Replication initiator protein A from Ruminococcus was the target, and the sequence used may represent a single domain: MSDKAFLKLPRVLITEPLRSKLSDSAIVLYSYLISLYELSVRNGERFRDKNGRYYVVCPISTVMRLLNCCNNKAESVYTQLENQNLISANGRDSARRI

The site combined helices and loops, with nonpolar side chains lying among charged ones. The starting binder was a 121-residue nanobody: EVQLVESGGGLVQAGGFLRLSCELRGSISLIPLIAWFRQAPGKEREFVAGMFSYTFYAEFVKGRFTISRDNAKSTVYLQMSSLKPEDTAIYFCARLDLDRFSYDESGVDYWGRGTQVTVSS

In silico complex, binder last:
């Protein structure tokens, strides 16, 4: 668990080739998803799928609030991350498992 | 603690094939960035290929090597083909720091022990 109120921005996301393929919003979202993933791992078994892999739940409403954007933009940002193989989203629109 | 365990090196004839394996242990990272470096006798260690959500290769590879991943086995592979005597080196698996990301040695936070590849003419 982070002991400071910040998000790490991995430099790999702002280095080519991802720099030119991700919007700033997508970079912010992925950095946030990493923080949730790290928390899920630290808090253990509750967030493991049937194969033992950790996942995070990040509904579209959370993305809209995080990015201060409409539903269409939030969906677009998720699509960017999926297209770059950074996430594999499972589940319904309102409860994405990643 | 993070550990990287290489295997698959050996002696091969020029034009031949080898597959190197790098097993990741102790890591729980979402998607680790794994790279292969090599060091020929008397030379500096140089980047060969890396894998994150995408693959990237040093120019000298020229399509002869392919990096891939098996997440179920936590293993990254380097498939080497059309091997030449100048490919003779110790090959190291390495994990690159996503935060301080760099394609050279300065970006590495964990090194494997290395596996010898020898290509005879």
């Amino acid at each position: 668990m982070s002991d400071k109120a910040f998000l790490k921005l991995p430099r790999v996301l702002i280095t080519e080739p991802l720099r030119s393929k991700l919007s700033d919003s997508a970079i912010v979202l992925y950095s946030y998803l990493i923080s949730l993933y790290e928390l899920s791992v630290r808090n253990g078994e509750r967030f493991r799928d049937k194969n033992g892999r950790y996942y995070v739940v990040c509904p579209i409403s959370t993305v809209m609030r995080l990015l201060n954007c409409c539903n269409n933009k939030a969906e677009s940002v998720y699509t960017q991350l999926e297209n770059q193989n950074l996430i594999s989203a499972n589940g319904r629109d309102s409860a994405r498992r990643i | 603690e993070v550990q990287l365990v290489e295997s698959g090196g050996g002696l091969v004839q020029a034009g031949g094939f080898l597959r190197l394996s790098c097993e990741l242990r102790g890591s729980i990272s979402l998607i680790p960035l794994i790279a292969w470096f090599r060091q020929a006798p008397g030379k500096e260690r140089e980047f060969v290929a890396g894998m994150f959500s995408y693959t990237f290769y040093a120019e000298f590879v020229k399509g002869r090597f392919t990096i891939s991943r098996d997440n179920a086995k936590s293993t990254v592979y380097l498939q080497m083909s059309s091997l030449k005597p100048e490919d003779t080196a110790i090959y190291f698996c390495a994990r690159l720091d996503l935060d301080r990301f760099s394609y050279d040695e300065s970006g590495v936070d964990y090194w494997g022990r290395g596996t010898q590849v020898t290509v005879s003419s």

Residues are numbered sequentially along each chain, not by an antibody scheme. However plausible they seem, the structures and binding effects described here were computed, not measured.

## Round 1: Position 53

Swapping binder serine 53 to histidine gave a design predicted to bind far more loosely than the starting template. In CDR2, the second binding loop, serine had hydrogen-bonded to the backbone of target Gln84 and rested against Asn85 and Leu86. Histidine may have been too bulky, but the variant could not be placed reliably.

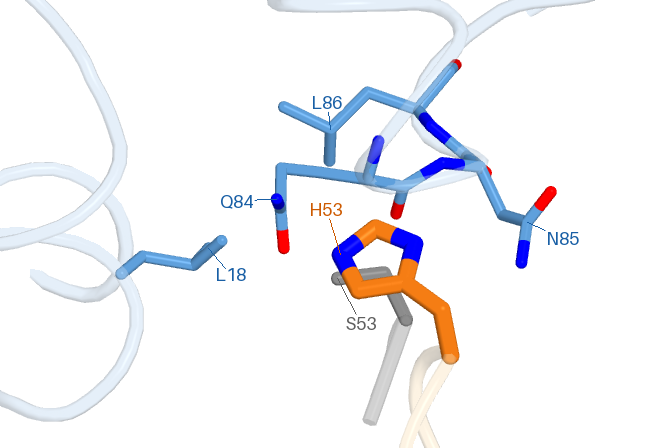
Binder serine 53 (gray) to histidine (orange), with target Leu18, Gln84, Asn85 and Leu86 in blue. Dashes in these pictures mark polar contacts in a single prediction; a bond that most other predictions lack is treated as absent in the text.

## Round 2: Positions 28 and 29

Within CDR1, changing isoleucine 28 to threonine and serine 29 to glycine greatly increased predicted affinity. Isoleucine had only grazed the target, whereas the Thr28 backbone hydrogen-bonded to target Tyr37 and Arg46. Gly29 made little contact, though its flexibility may have helped the loop settle. Neither swap could be credited alone, and both entered the template.

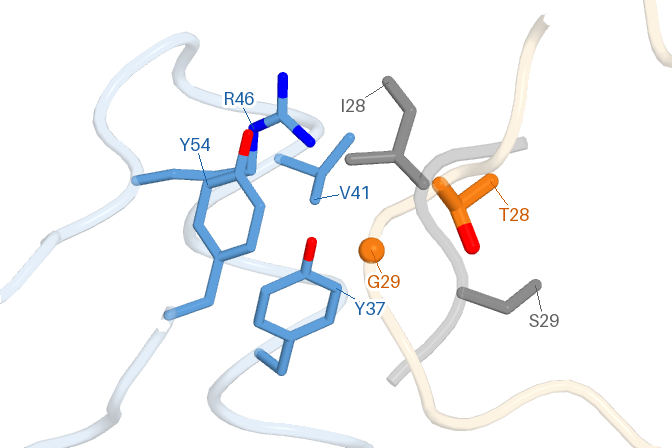
Isoleucine 28 to threonine and serine 29 to glycine, near target Tyr37 and Arg46.

## Round 3: Position 54

Once binder tyrosine 54 was changed to phenylalanine, the modelled interaction weakened sharply. Tyrosine had lain against target Pro17 and Leu18, and the variant had no dependable pose. Only a hydroxyl was removed, and these contacts did not explain its importance.

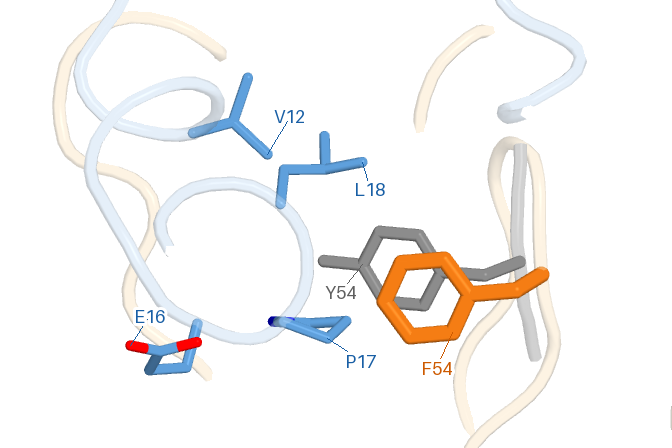
Tyrosine 54 to phenylalanine, overlaid on the earlier pose beside target Pro17 and Leu18.

## Round 4: Position 101

Changing phenylalanine 101 to leucine made the binder a much looser predicted partner. This CDR3 ring had covered target Arg11, Val12 and Thr15. The smaller leucine perhaps could not span that patch, although no trustworthy structure emerged.

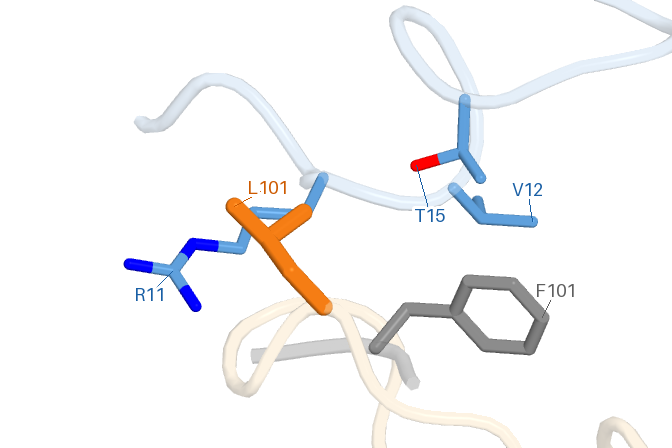
Phenylalanine 101 to leucine, overlaid on the earlier pose beside target Arg11, Val12 and Thr15.

## Round 5: Positions 30 and 53

With leucine 30 to valine and serine 53 to valine, the binder ranked far below the template in predicted binding. Leu30 had contacted target Tyr37 and Ile98, while Ser53 bonded to target Gln84. Valine shortened the first side chain and removed the second's hydroxyl. Either could have hurt, and the binding mode was uncertain.

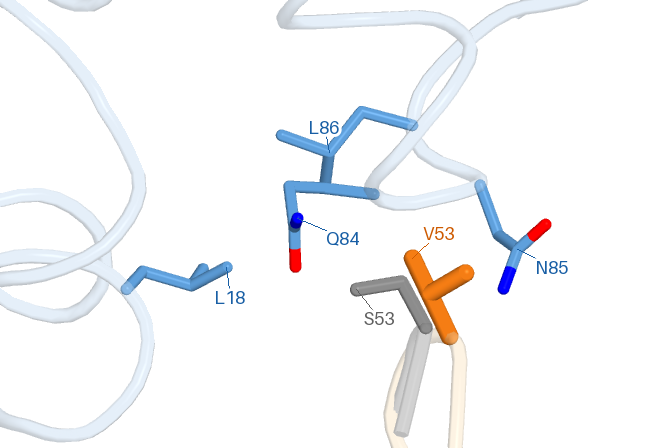
Serine 53 to valine, overlaid on the earlier pose beside target Gln84, Asn85 and Leu86.

## Round 6: Positions 30 and 99

Swapping leucine 30 to isoleucine and aspartate 99 to tyrosine gave a binder predicted to be tighter. Ile30 kept target Tyr37 and exchanged Ile98 for Ile34. Tyr99 gave up a salt bridge to target Lys8 but lay along Lys8, Leu9 and Pro10, hydrogen-bonded to Glu38 and retained the backbone bond to Arg11. This broader contact plausibly outweighed the loss of binder Thr28's bond to target Tyr37. Both swaps were carried forward.

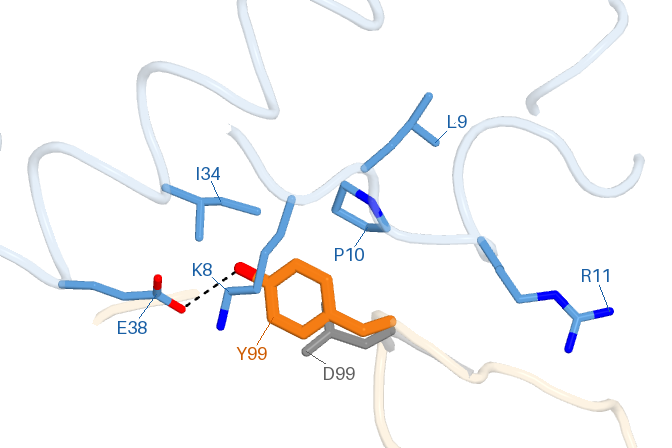
Aspartate 99 to tyrosine, among target Lys8, Leu9, Pro10 and Glu38.

## Round 7: Positions 53 and 98

Within the binder, changing serine 53 to glycine and leucine 98 to tyrosine greatly decreased computed affinity. Gly53 bonded to target Asn85 instead of Gln84. Leu98 had paired its backbone with target Arg11 and Val12, but Tyr98 leaned on Pro10 and kept only the Arg11 bond. Binder Tyr99 also lost its backbone bond, suggesting that the larger ring disturbed the pairing.

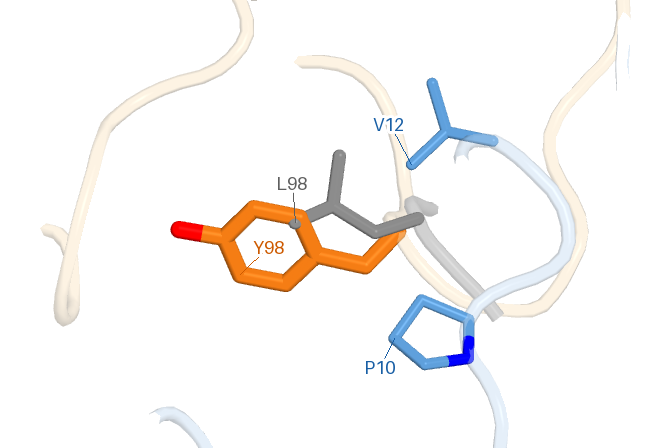
Leucine 98 to tyrosine, beside target Pro10 and Val12.

## Round 8: Positions 53 and 98

Once serine 53 to asparagine and leucine 98 to proline were introduced, the predicted interaction weakened greatly. Asn53 bonded to target Gln84 but left Asn85 and Leu86. Pro98 kept backbone bonds yet no longer nestled against target Val12. Lost packing at either position may have been responsible.

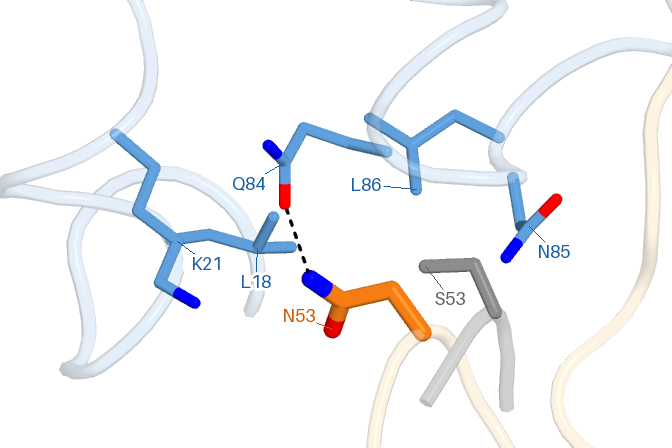
Serine 53 to asparagine, near target Gln84, Asn85 and Leu86.

## Round 9: Positions 27 and 29

Changing serine 27 to glutamate and glycine 29 to aspartate left the binder an essentially unchanged partner in the prediction. Glu27 formed a salt bridge with target Arg46 where serine had made no lasting contact, and Asp29 merely brushed target Tyr37. Exposed ion pairs often barely repay the cost of shedding water, which may have applied here. The template was retained.

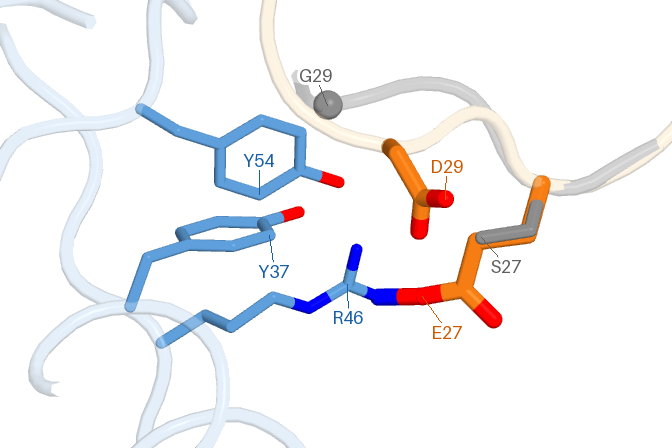
Serine 27 to glutamate and glycine 29 to aspartate near target Tyr37 and Arg46, with the old binder overlaid on the new pose.

## Round 10: Position 33

With leucine 33 to phenylalanine, the binder ranked above the template in predicted binding. Both side chains only skimmed target Val12, so the benefit was probably indirect. Two hydrogen bonds appeared elsewhere, joining the backbone of binder Ile31 to that of target Ile98, and the backbone of binder Ser53 to target Asn85. The ring may have braced the loops, and it joined the template.

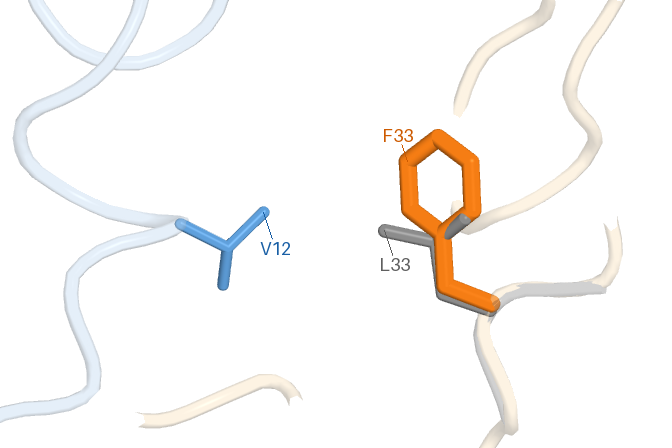
Leucine 33 to phenylalanine, near target Val12.

## Round 11: Positions 28 and 98

Swapping threonine 28 to serine and leucine 98 to glutamine gave a binder expected to be far looser. Ser28 pressed against target Tyr37 and Tyr54, which threonine by now only grazed, and CDR1 rearranged its backbone bonds. Gln98 bonded to target Tyr30 but abandoned Arg11 and Val12. The new contacts apparently could not replace that pairing.

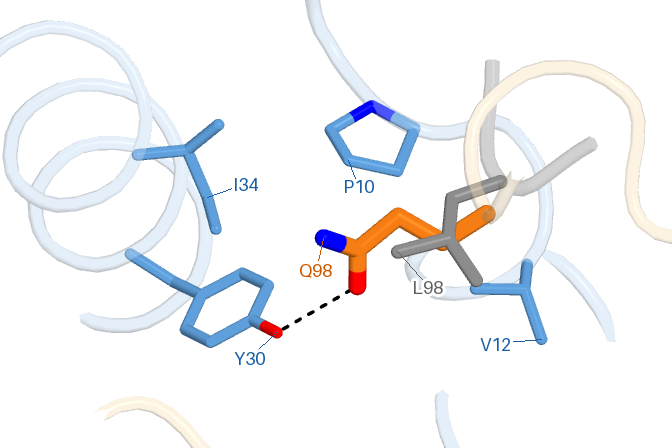
Leucine 98 to glutamine, among target Pro10, Val12 and Tyr30.

## Round 12: Positions 98 and 101

Within CDR3, changing leucine 98 to valine and phenylalanine 101 to tryptophan sharply decreased predicted affinity. Both positions kept their partners, and Val98 added target Pro10, so local contacts offered no explanation. Elsewhere, bonds to target Ile98 and Asn85 disappeared and binder Tyr103 left target Thr15, hinting at a poorer overall fit.

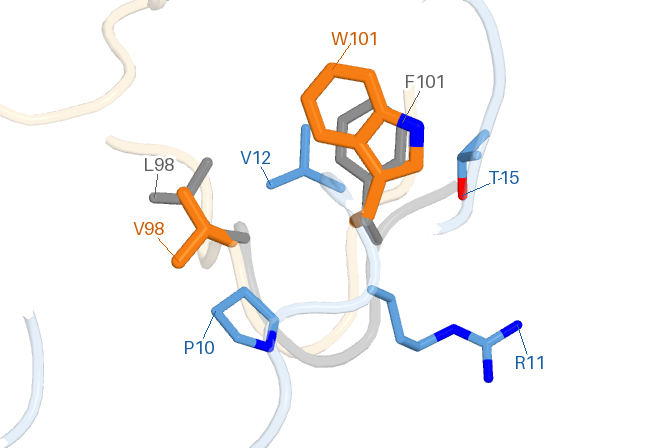
Leucine 98 to valine and phenylalanine 101 to tryptophan, beside target Pro10, Arg11, Val12 and Thr15.

## Round 13: Position 54

Once binder tyrosine 54 was changed to asparagine, the computed interaction weakened. Asn54 hydrogen-bonded to target Gln84 instead of covering Pro17 and Leu18, and the bonds to target Ile98 and Asn85 were lost. Binder Phe56 picked up the proline contact, but seemingly did not make up for tyrosine.

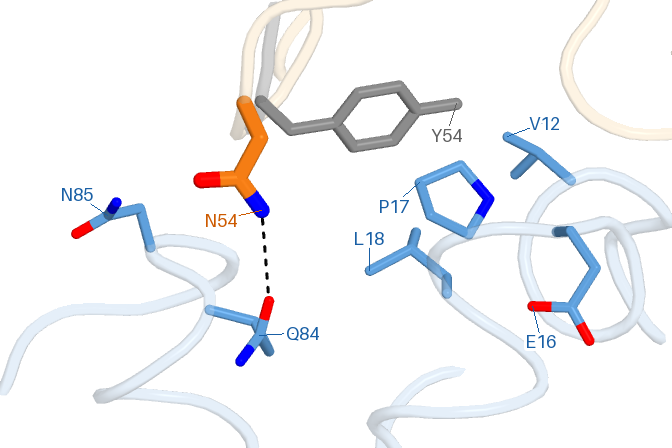
Tyrosine 54 to asparagine, near target Pro17, Leu18 and Gln84.

## Round 14: Positions 29 and 33

Changing glycine 29 to serine and phenylalanine 33 to isoleucine made the binder a looser predicted partner. Ser29 and Ile33 made fuller contact with target Tyr37 and Val12, respectively. However, binder Leu98 lost its packing against that valine, and binder Ile31 its backbone bond. The local gains may have displaced more useful contacts.

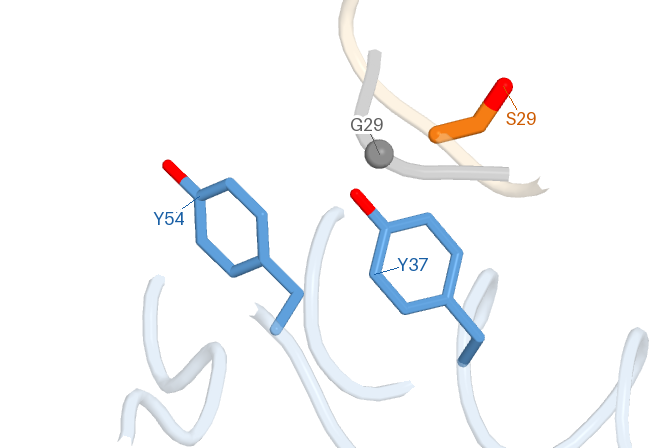
Glycine 29 to serine, beside target Tyr37 and Tyr54.

## Round 15: Positions 31 and 99

With isoleucine 31 to valine and tyrosine 99 to glutamate, the binder fell far below the template in modelled binding. The shorter Val31 lost hold of target Leu86 and Ile98. Glu99 formed a salt bridge with target Lys8 but sat near Glu38, probably meeting repulsion where tyrosine had made a hydrogen bond.

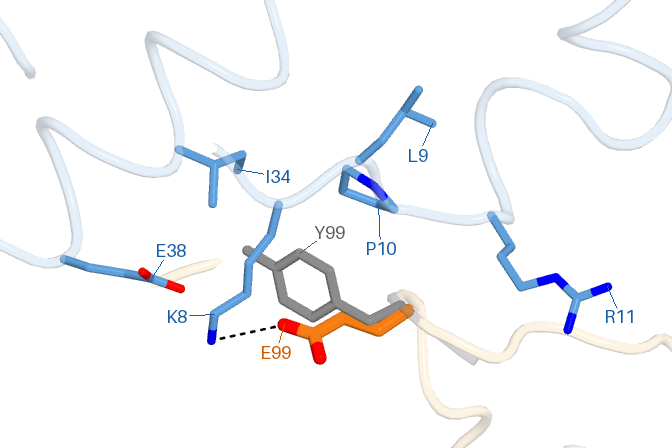
Tyrosine 99 to glutamate, near target Lys8, Pro10 and Glu38.

## Round 16: Position 101

Swapping phenylalanine 101 to glutamine gave a binder predicted to be much looser. Gln101 reached target Arg11 and Val12 but not Thr15. CDR1 also rearranged its contacts, and binder Phe52 left target Leu18. Together with the leucine result, this suggested that the patch suited a flat phenyl ring.

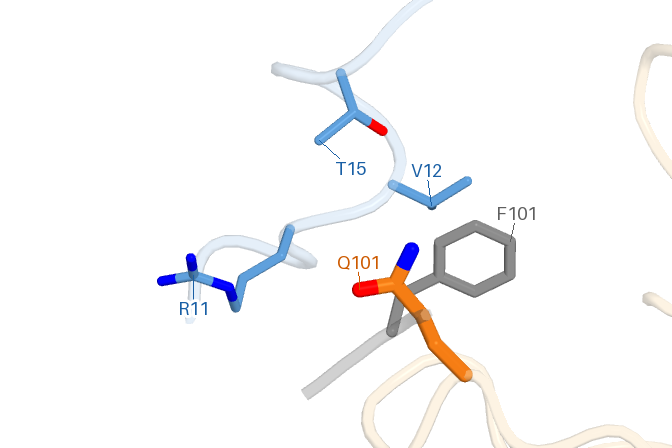
Phenylalanine 101 to glutamine, beside target Arg11, Val12 and Thr15.

## Round 17: Position 33

Within the binder, changing phenylalanine 33 to serine decreased expected affinity. The glancing contact with target Val12 vanished, and binder Tyr103 no longer rested on target Thr15. This again fitted a supporting role for the ring, which a small polar residue would fill poorly.

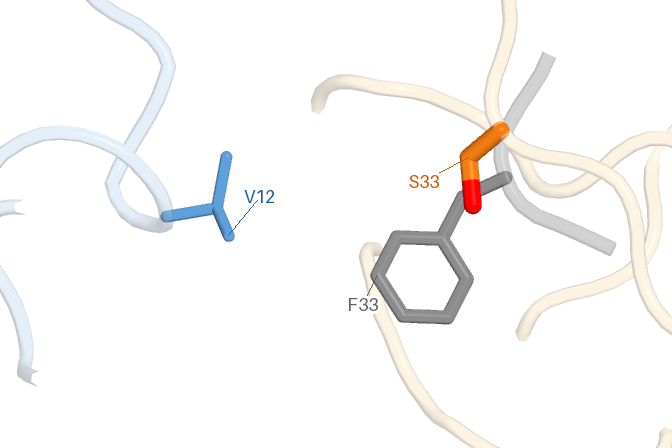
Phenylalanine 33 to serine, near target Val12.

## Round 18: Position 99

Once tyrosine 99 to glutamate was introduced alone, the predicted interaction weakened greatly. Glu99 again paired with target Lys8 near the like-charged Glu38, giving up Leu9, Pro10 and the Arg11 bond. The pose shifted, and binder Ile31 parted from target Ile98. This swap was therefore damaging even without the valine of round 15.

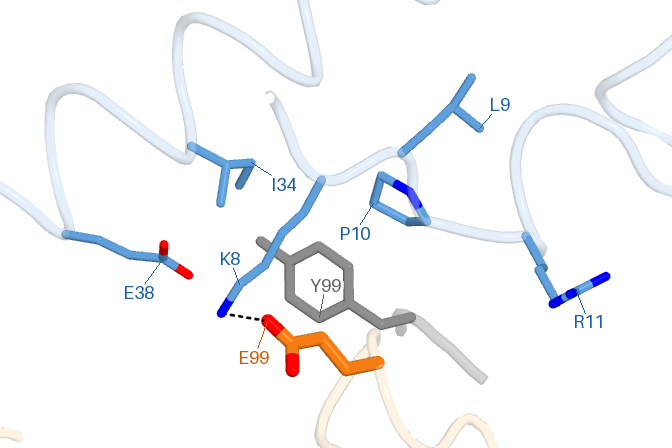
Tyrosine 99 to glutamate, among target Lys8, Leu9, Arg11 and Glu38.

## Round 19: Positions 29 and 53

Changing glycine 29 to serine and serine 53 to glycine made the binder a looser partner in the model. Ser29 gained a backbone bond to target Tyr37, while binder Ile31 lost its own to target Ile98. Gly53 kept the bond to target Asn85 but lacked serine's packing and its bond to Gln84, a plausible part of the cost.

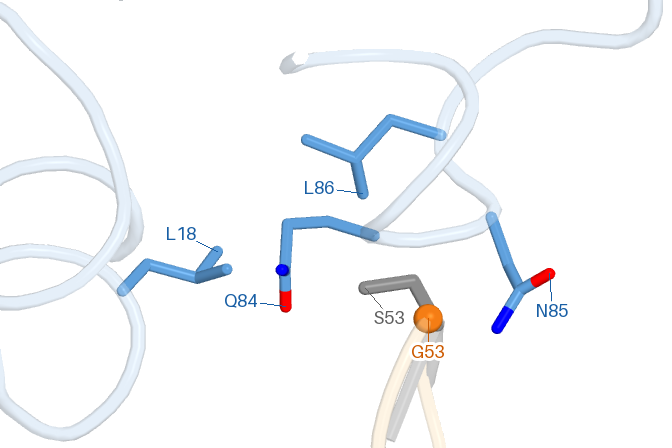
Serine 53 to glycine, beside target Gln84, Asn85 and Leu86.

## What the predictions favored

The best design was the template from round 10, predicted to bind far better than the start. It carried Thr28, Gly29, Ile30, Phe33 and Tyr99: EVQLVESGGGLVQAGGFLRLSCELRGSTGIIPFIAWFRQAPGKEREFVAGMFSYTFYAEFVKGRFTISRDNAKSTVYLQMSSLKPEDTAIYFCARLDLYRFSYDESGVDYWGRGTQVTVSS

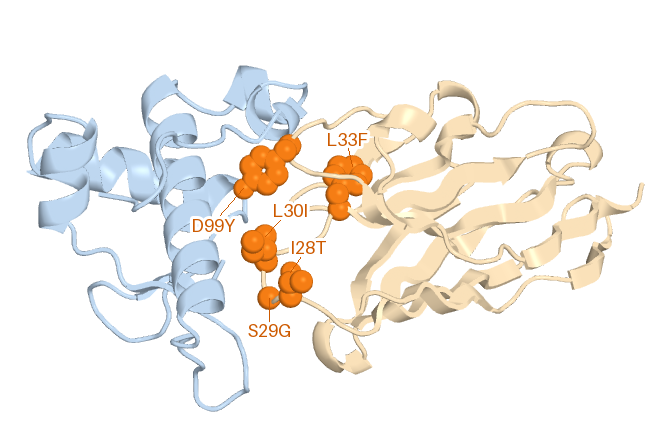
The final complex, with the target pale blue, the binder pale orange and the changed side chains as orange spheres.

In CDR3, the predictions favored backbone pairing with target Arg11 and Val12, supported by leucine at binder position 98, a tyrosine at 99 able to reach target Glu38, and phenylalanine at 101. Binder Tyr103 extended this contact to target Thr15 and Glu16.

In CDR2, they favored a small hydrogen-bonding serine at 53 and tyrosine at 54, beside the unvaried Phe52, which covered target Val12, Leu18 and Leu86. In CDR1, nonpolar Ile30 and Ile31 carried the contact, while Phe33 and the Thr28 and Gly29 pair seemed to help indirectly.

The changes to avoid were glutamate at binder position 99, smaller side chains at 33, and the replacements tried at 53, 54, 98 and 101, although those at 98 were tested only alongside other swaps. A new salt bridge or hydrogen bond was not by itself enough to improve predicted binding.